Scientist: A tryptophan sits on a helix of this Prevotellaceae ribonuclease H, beside a hydrophobic patch edged with charged residues. That site is the target for a 64-residue helical minibinder.

Target sequence: MSQLVNPPTYRNDTVLPLPPEVRCPSWAVDAACSGNPGPMEYQCIDLQTGEQVFHFGPVMGTNNIGEFLAIVHALALMEKQGIKDKVIYSDSYNAILWVNKKRCKTTLVRNAGTEQLHQVIARAEHWLRTHKITTPIIKWETKKWGEIPADFGRK

Starting binder sequence: QDNEEFDSTEEIYEVFKRRFEAIDAKLDQAAANNGGVITDDAFTEFFEALFRLISQMQRQLAKQ

How do they meet?

Colleague: The binder's second helix runs from that tryptophan, target Trp127, across Ala76, His73 and Val120 to Phe56 and the following loop. Its first helix lies against target Gln116 and Arg123. All the structures and outcomes here are computed predictions, with no laboratory measurement behind them.

Scientist: Taking the start as the working design, what does methionine in place of binder Phe47 do?

Colleague: The phenylalanine rests against target Leu69, His73, Val120 and Ala124. Predicted affinity decreases. Methionine keeps only Val120, and binder Glu48 loses its hydrogen bond to target His73. The broad ring probably fills this patch and steadies its neighbours better than a flexible chain.

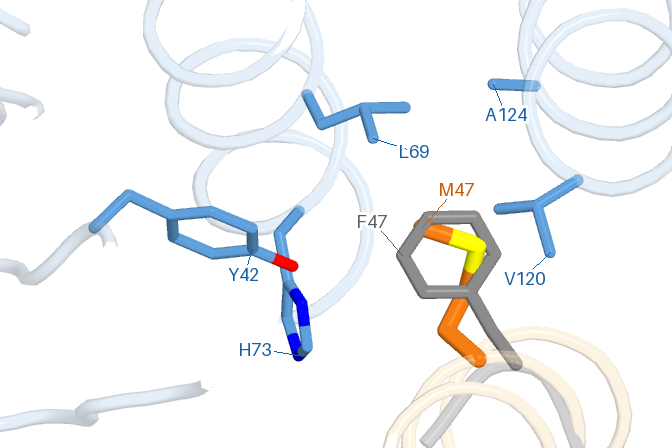
Methionine (orange) in place of binder Phe47 (gray), with target Leu69, His73, Val120 and Ala124 in blue. In every panel, a dashed line is a polar contact in that particular model; the text counts only contacts that most of the models share.

Scientist: And valine in place of binder Phe43?

Colleague: That ring lies among target Ala76, Arg123 and Trp127. Predicted affinity decreases sharply, and the variant cannot be placed reliably on the target. Valine may be too short to span these residues.

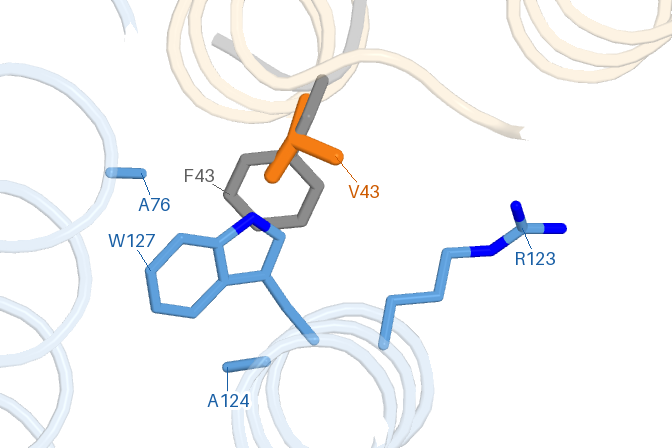
Valine in place of binder Phe43, with target Ala76, Arg123 and Trp127.

Scientist: What about phenylalanine in place of binder Glu48?

Colleague: The glutamate touches target Phe56 and hydrogen-bonds to His73. There is a large decrease in predicted affinity. No dependable binding arrangement emerges, but a plausible cause is that phenylalanine adds bulk and cannot make that bond.

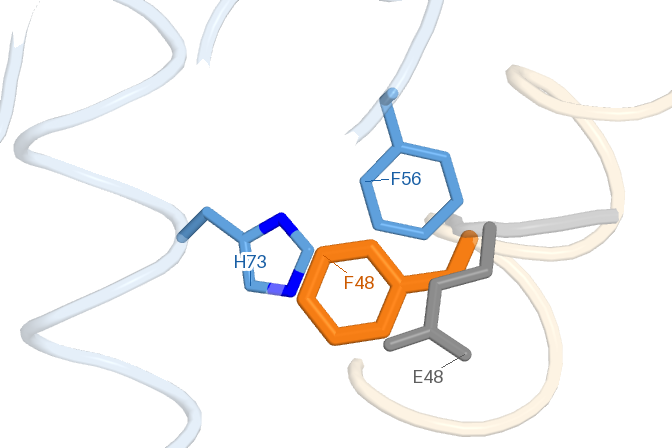
Phenylalanine in place of binder Glu48, with target Phe56 and His73.

Scientist: How does arginine in place of binder Phe43 fare?

Colleague: It replaces the ring beside target Ala76, Arg123 and Trp127, and predicted affinity decreases steeply. The new contacts are uncertain, though a positive charge would presumably be unwelcome in a hydrophobic spot next to Arg123.

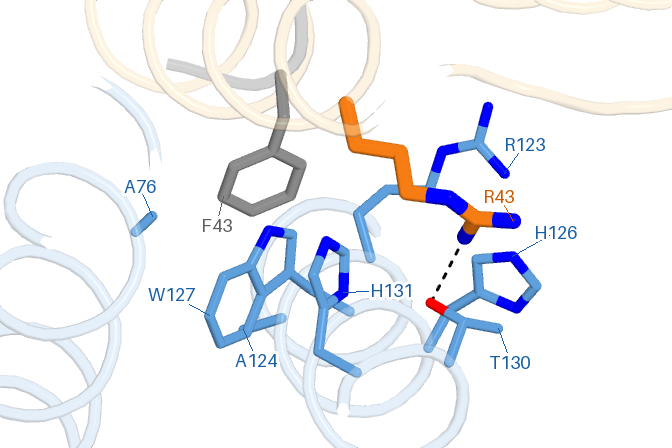
Arginine in place of binder Phe43, with target Ala76, Arg123, Trp127 and His131.

Scientist: And alanine in place of binder Phe43?

Colleague: With only a methyl where the ring met target Ala76, Arg123 and Trp127, predicted affinity decreases. Lost packing is the likely cause. The binder's placement is again unreliable, so contacts cannot explain why alanine costs less than valine.

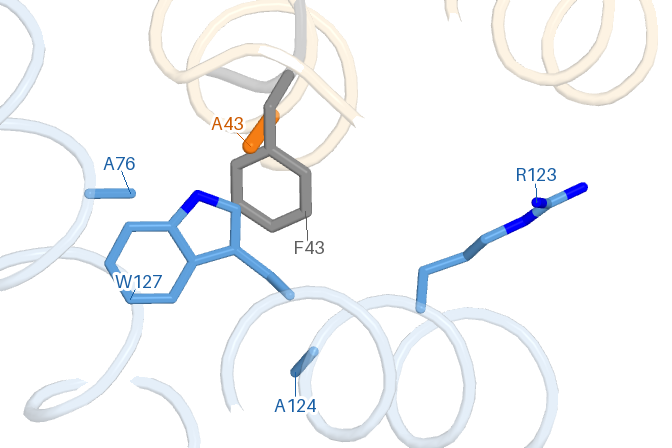
Alanine in place of binder Phe43, with target Ala76, Arg123 and Trp127.

Scientist: What happens with methionine in place of binder Phe51?

Colleague: This ring contacts target Met40, Tyr42, Phe56, Gly57, Val59 and Leu69. Predicted affinity increases greatly, and the variant becomes the working design. Methionine keeps Phe56, Val59 and Leu69 and adds Val120. Perhaps the rigid ring crowds this spot, whereas a flexible chain adapts. Touching more residues need not mean fitting better.

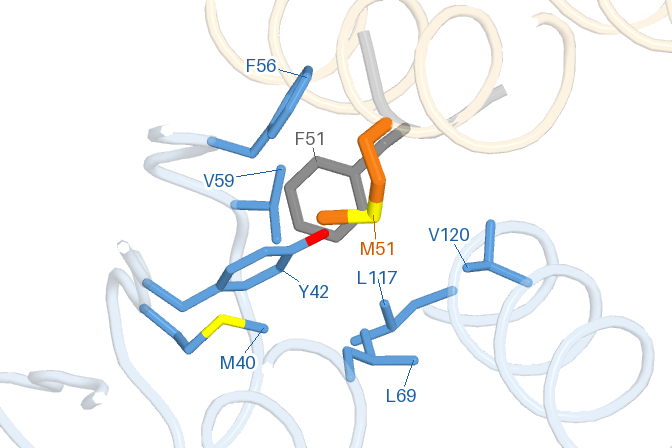
Methionine in place of binder Phe51, with target Tyr42, Phe56, Val59, Leu69 and Val120.

Scientist: What does valine in place of binder Thr44 do?

Colleague: In the working design, the threonine touches only target Lys80. Predicted affinity increases, so this mutation is carried forward with Met51. Valine meets target Ala76 and Leu77 as well as Lys80. It has nearly threonine's shape, with a methyl for the hydroxyl, which probably suits those nonpolar neighbours.

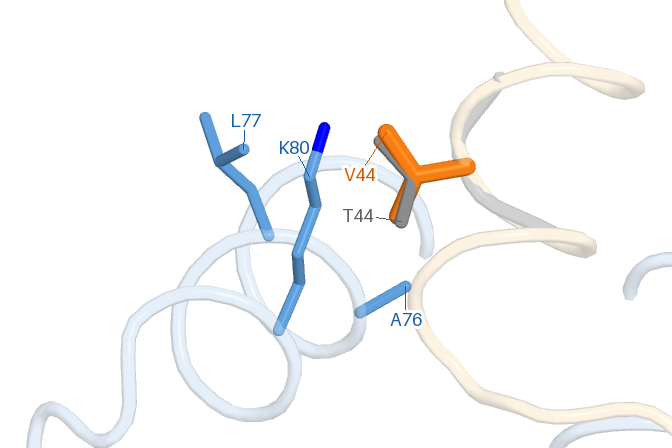
Valine in place of binder Thr44, with target Ala76, Leu77 and Lys80.

Scientist: How about leucine in place of binder Met51?

Colleague: The methionine now sits against target Phe56, Val59 and Val120. Predicted affinity is about the same, so Met51 stays. Leucine trades Val59 for target Tyr42, suggesting that either aliphatic side chain fits.

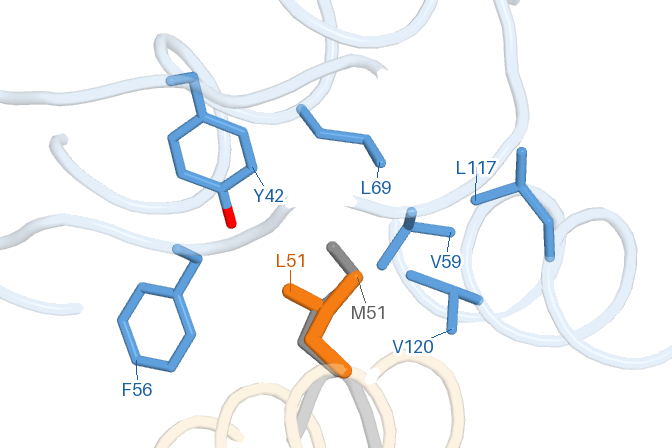
Leucine in place of binder Met51, with target Tyr42, Phe56, Val59 and Val120.

Scientist: On the first helix, what about phenylalanine in place of binder Tyr13?

Colleague: The tyrosine leans on Ala112 in a target loop. Predicted affinity holds steady, and Tyr13 remains. Phenylalanine only grazes Ala112, so neither the hydroxyl nor close packing here seems to matter much.

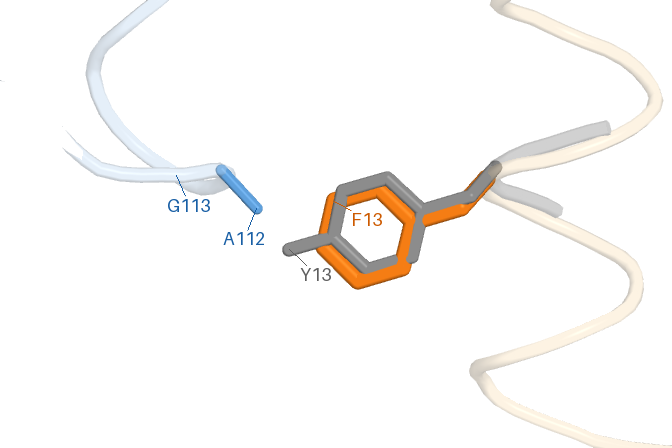
Phenylalanine in place of binder Tyr13, with target Ala112 and Gly113.

Scientist: And isoleucine in place of binder Val44?

Colleague: Valine contacts target Ala76, Leu77 and Lys80. The mutation leaves predicted affinity essentially unchanged and is not kept. Isoleucine meets the same residues, so its extra carbon apparently adds little.

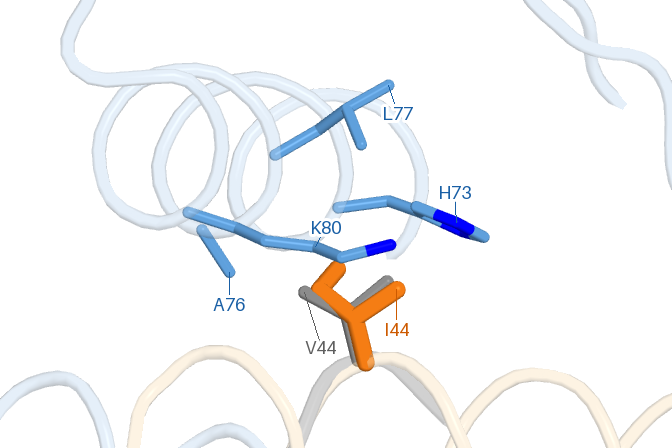
Isoleucine in place of binder Val44, with target Ala76, Leu77 and Lys80.

Scientist: What comes of glycine in place of binder Ser55?

Colleague: The serine hydrogen-bonds to the backbone of target Pro58. Predicted affinity hardly moves, and serine stays. Glycine just brushes Pro58 and Val59. The bond may be worth little because water can satisfy the same groups.

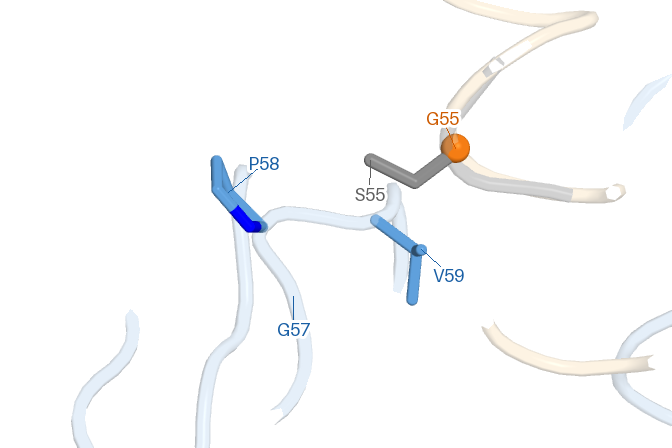
Glycine in place of binder Ser55, with target Gly57, Pro58 and Val59.

Scientist: What about phenylalanine in place of binder Asp40?

Colleague: The aspartate hydrogen-bonds to target Trp127 and His131 and touches Lys80 and the similarly charged Glu79. Predicted affinity decreases markedly. Phenylalanine contacts all these residues but loses the side-chain hydrogen bonds. Those bonds likely outweigh any repulsion from Glu79, and a new backbone bond from binder Ile38 to target His131 does not compensate.

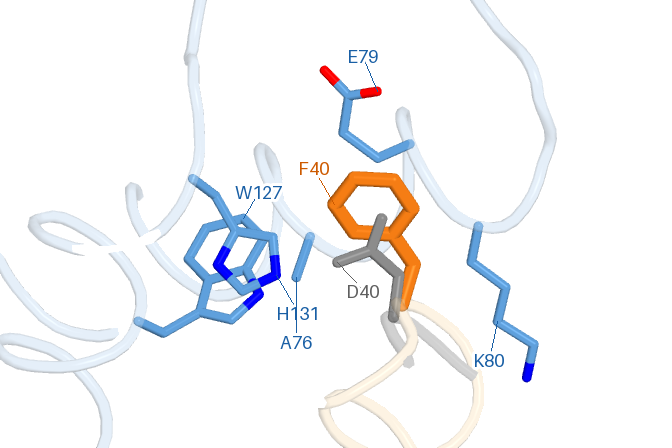
Phenylalanine in place of binder Asp40, with target Glu79, Lys80, Trp127 and His131.

Scientist: And alanine in place of binder Met51?

Colleague: That trims the chain lying against target Phe56, Val59 and Val120. Predicted affinity stays roughly level, and Met51 is retained. The binder shifts, leaving alanine skimming target His55 and Phe56. Binder Phe47 loses packing, while binder Phe20 gains target Gln119 and Val120, which may compensate. Since methionine, leucine and alanine perform alike, the earlier gain probably comes mostly from removing phenylalanine.

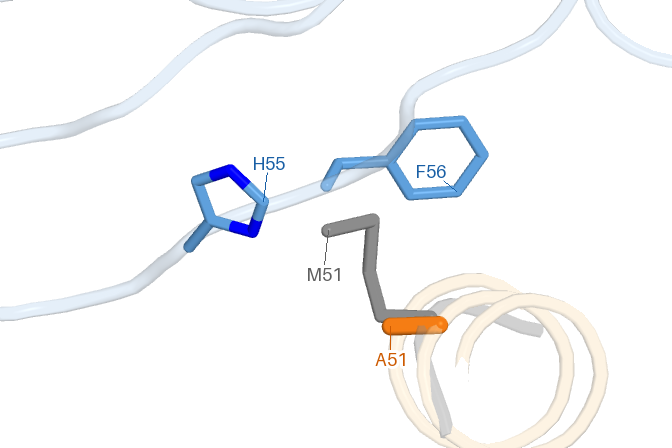
Alanine in place of binder Met51, with the old binder laid onto the new pose, beside target His55 and Phe56.

Scientist: How does tryptophan in place of binder Asp40 fare?

Colleague: It replaces the carboxylate bonded to target Trp127 and His131, and the decrease in predicted affinity is large. Tryptophan spreads over target Ala76, Glu79, Lys80, Trp127 and His131 without restoring those bonds. As with phenylalanine, aromatic surface seems a poor substitute for a small hydrogen-bond acceptor.

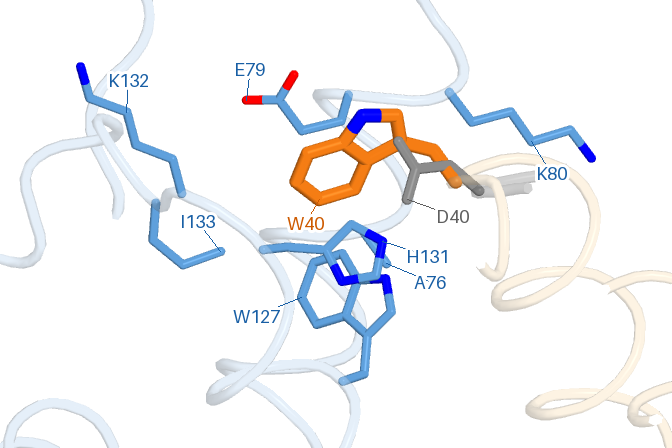
Tryptophan in place of binder Asp40, with target Ala76, Glu79, Lys80, Trp127 and His131.

Scientist: With Met51 and Val44 present, what does valine in place of binder Phe43 do?

Colleague: The ring still meets target Ala76, Arg123 and Trp127. Predicted affinity again decreases sharply. Valine reaches only Trp127, and binder Glu48 loses its hold on target His73, suggesting that the ring also helps seat the rest of the helix.

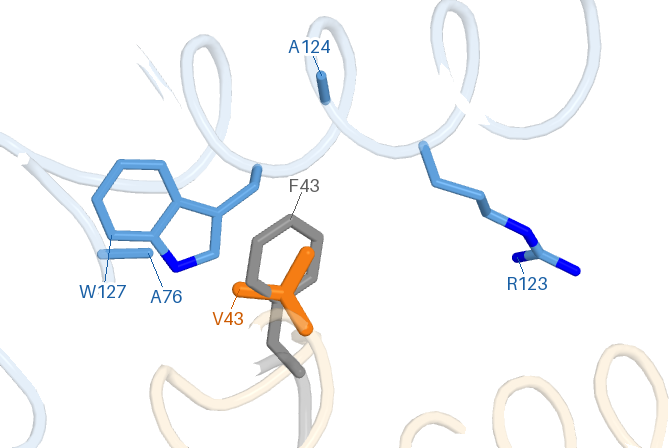
Valine in place of binder Phe43, with target Ala76, Arg123 and Trp127.

Scientist: What about alanine in place of binder Ser55?

Colleague: This removes the hydroxyl bonded to target Pro58's backbone. Predicted affinity is little changed, so the working design stands. Alanine makes only glancing contact with Pro58 and Val59, another sign that the bond is dispensable.

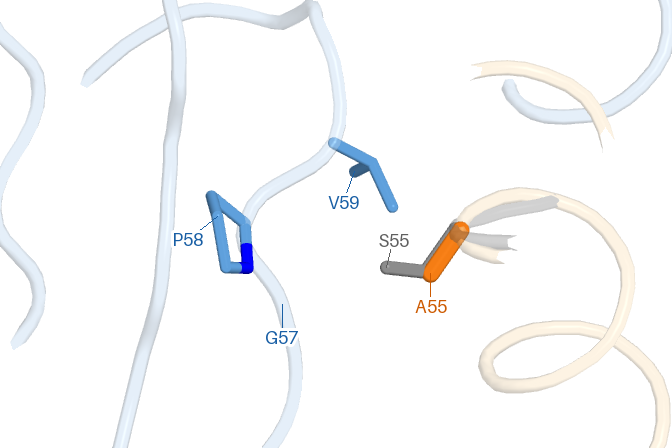
Alanine in place of binder Ser55, with target Gly57, Pro58 and Val59.

Scientist: And isoleucine in place of binder Glu48?

Colleague: Glutamate lies against target Phe56 and bonds to His73. Predicted affinity decreases with this variant. Isoleucine scarcely reaches His73, and binder Arg52 loses contact with target Phe56. Together with the phenylalanine variant, this suggests that His73 prefers a polar partner at this position.

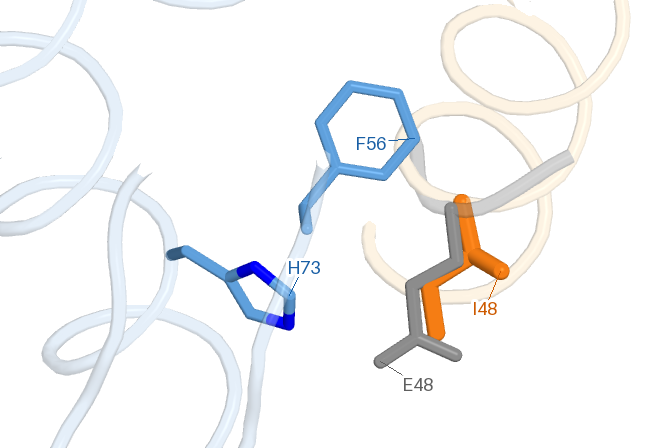
Isoleucine in place of binder Glu48, with target Phe56 and His73.

Scientist: What happens with threonine in place of binder Gln58?

Colleague: The glutamine touches target Val59 and Met60 and hydrogen-bonds to Met60's backbone. Predicted affinity increases, and the mutation joins the working design. Threonine gives up that bond and rests on target Pro58 and Val59, while binder Phe20 gains target Gln119 and Val120. The shorter side chain may let both helices settle better.

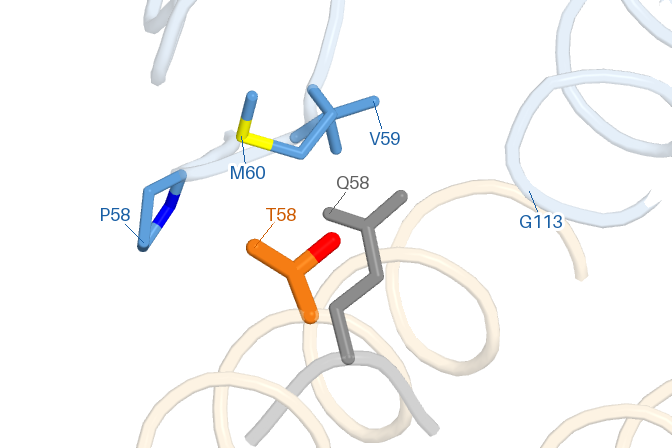
Threonine in place of binder Gln58, with target Pro58, Val59 and Met60.

Scientist: With Thr58 present, how does alanine in place of binder Ser55 fare?

Colleague: Serine now bonds to the backbones of target Gly57 and Pro58. There is no appreciable change in predicted affinity, so Ser55 remains. Alanine simply rests against Gly57, implying that the hydroxyl contributes little here too.

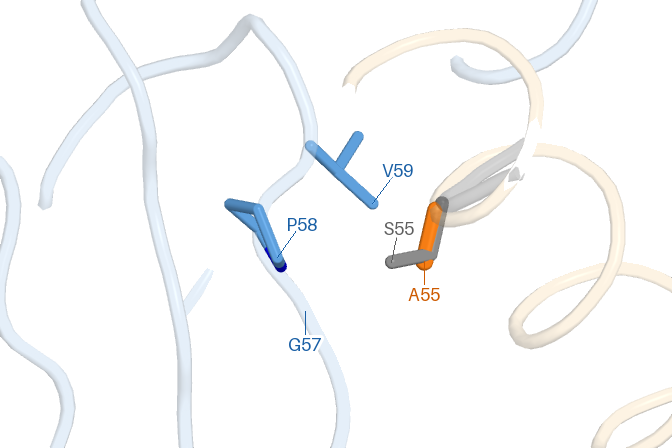
Alanine in place of binder Ser55, with target Gly57, Pro58 and Val59.

Scientist: Which design is best overall?

Colleague: The one with methionine in place of Phe51, valine in place of Thr44 and threonine in place of Gln58. Its predicted affinity is far above the start's, and its interface is modelled with confidence.

Final binder sequence: QDNEEFDSTEEIYEVFKRRFEAIDAKLDQAAANNGGVITDDAFVEFFEALMRLISQMTRQLAKQ

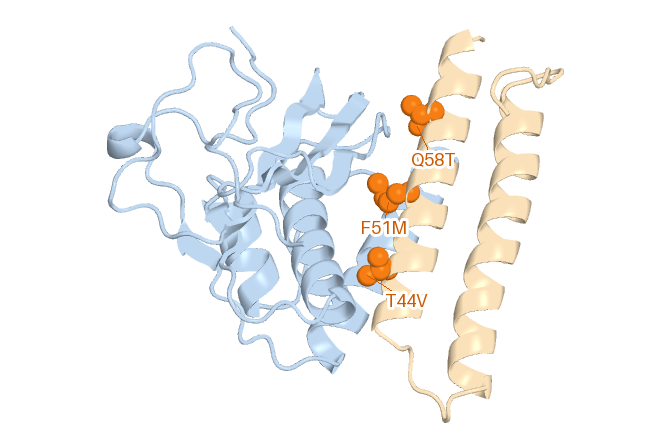
The final complex, with the target pale blue, the binder pale orange and side chains that differ from the start as orange spheres.

Scientist: So what does this target want from a binder?

Colleague: The predictions favor an aromatic core with polar anchors along the second helix. Binder Phe43 fills the space by target Ala76, Arg123 and Trp127, and binder Phe47 covers target Leu69, His73 and Val120. Binder Asp40 supplies hydrogen bonds to target Trp127 and His131, as binder Glu48 does to target His73.

Around these, they favor valine or isoleucine at binder position 44, an aliphatic side chain such as methionine or leucine at 51, and a compact threonine at 58 against the target's loop. Binder positions 13 and 55 tolerate losing their hydroxyls. The predictions argue against giving up the rings at 43 and 47, putting a positive charge at 43, keeping phenylalanine at 51, or trading the acidic side chains at 40 and 48 for hydrophobic bulk.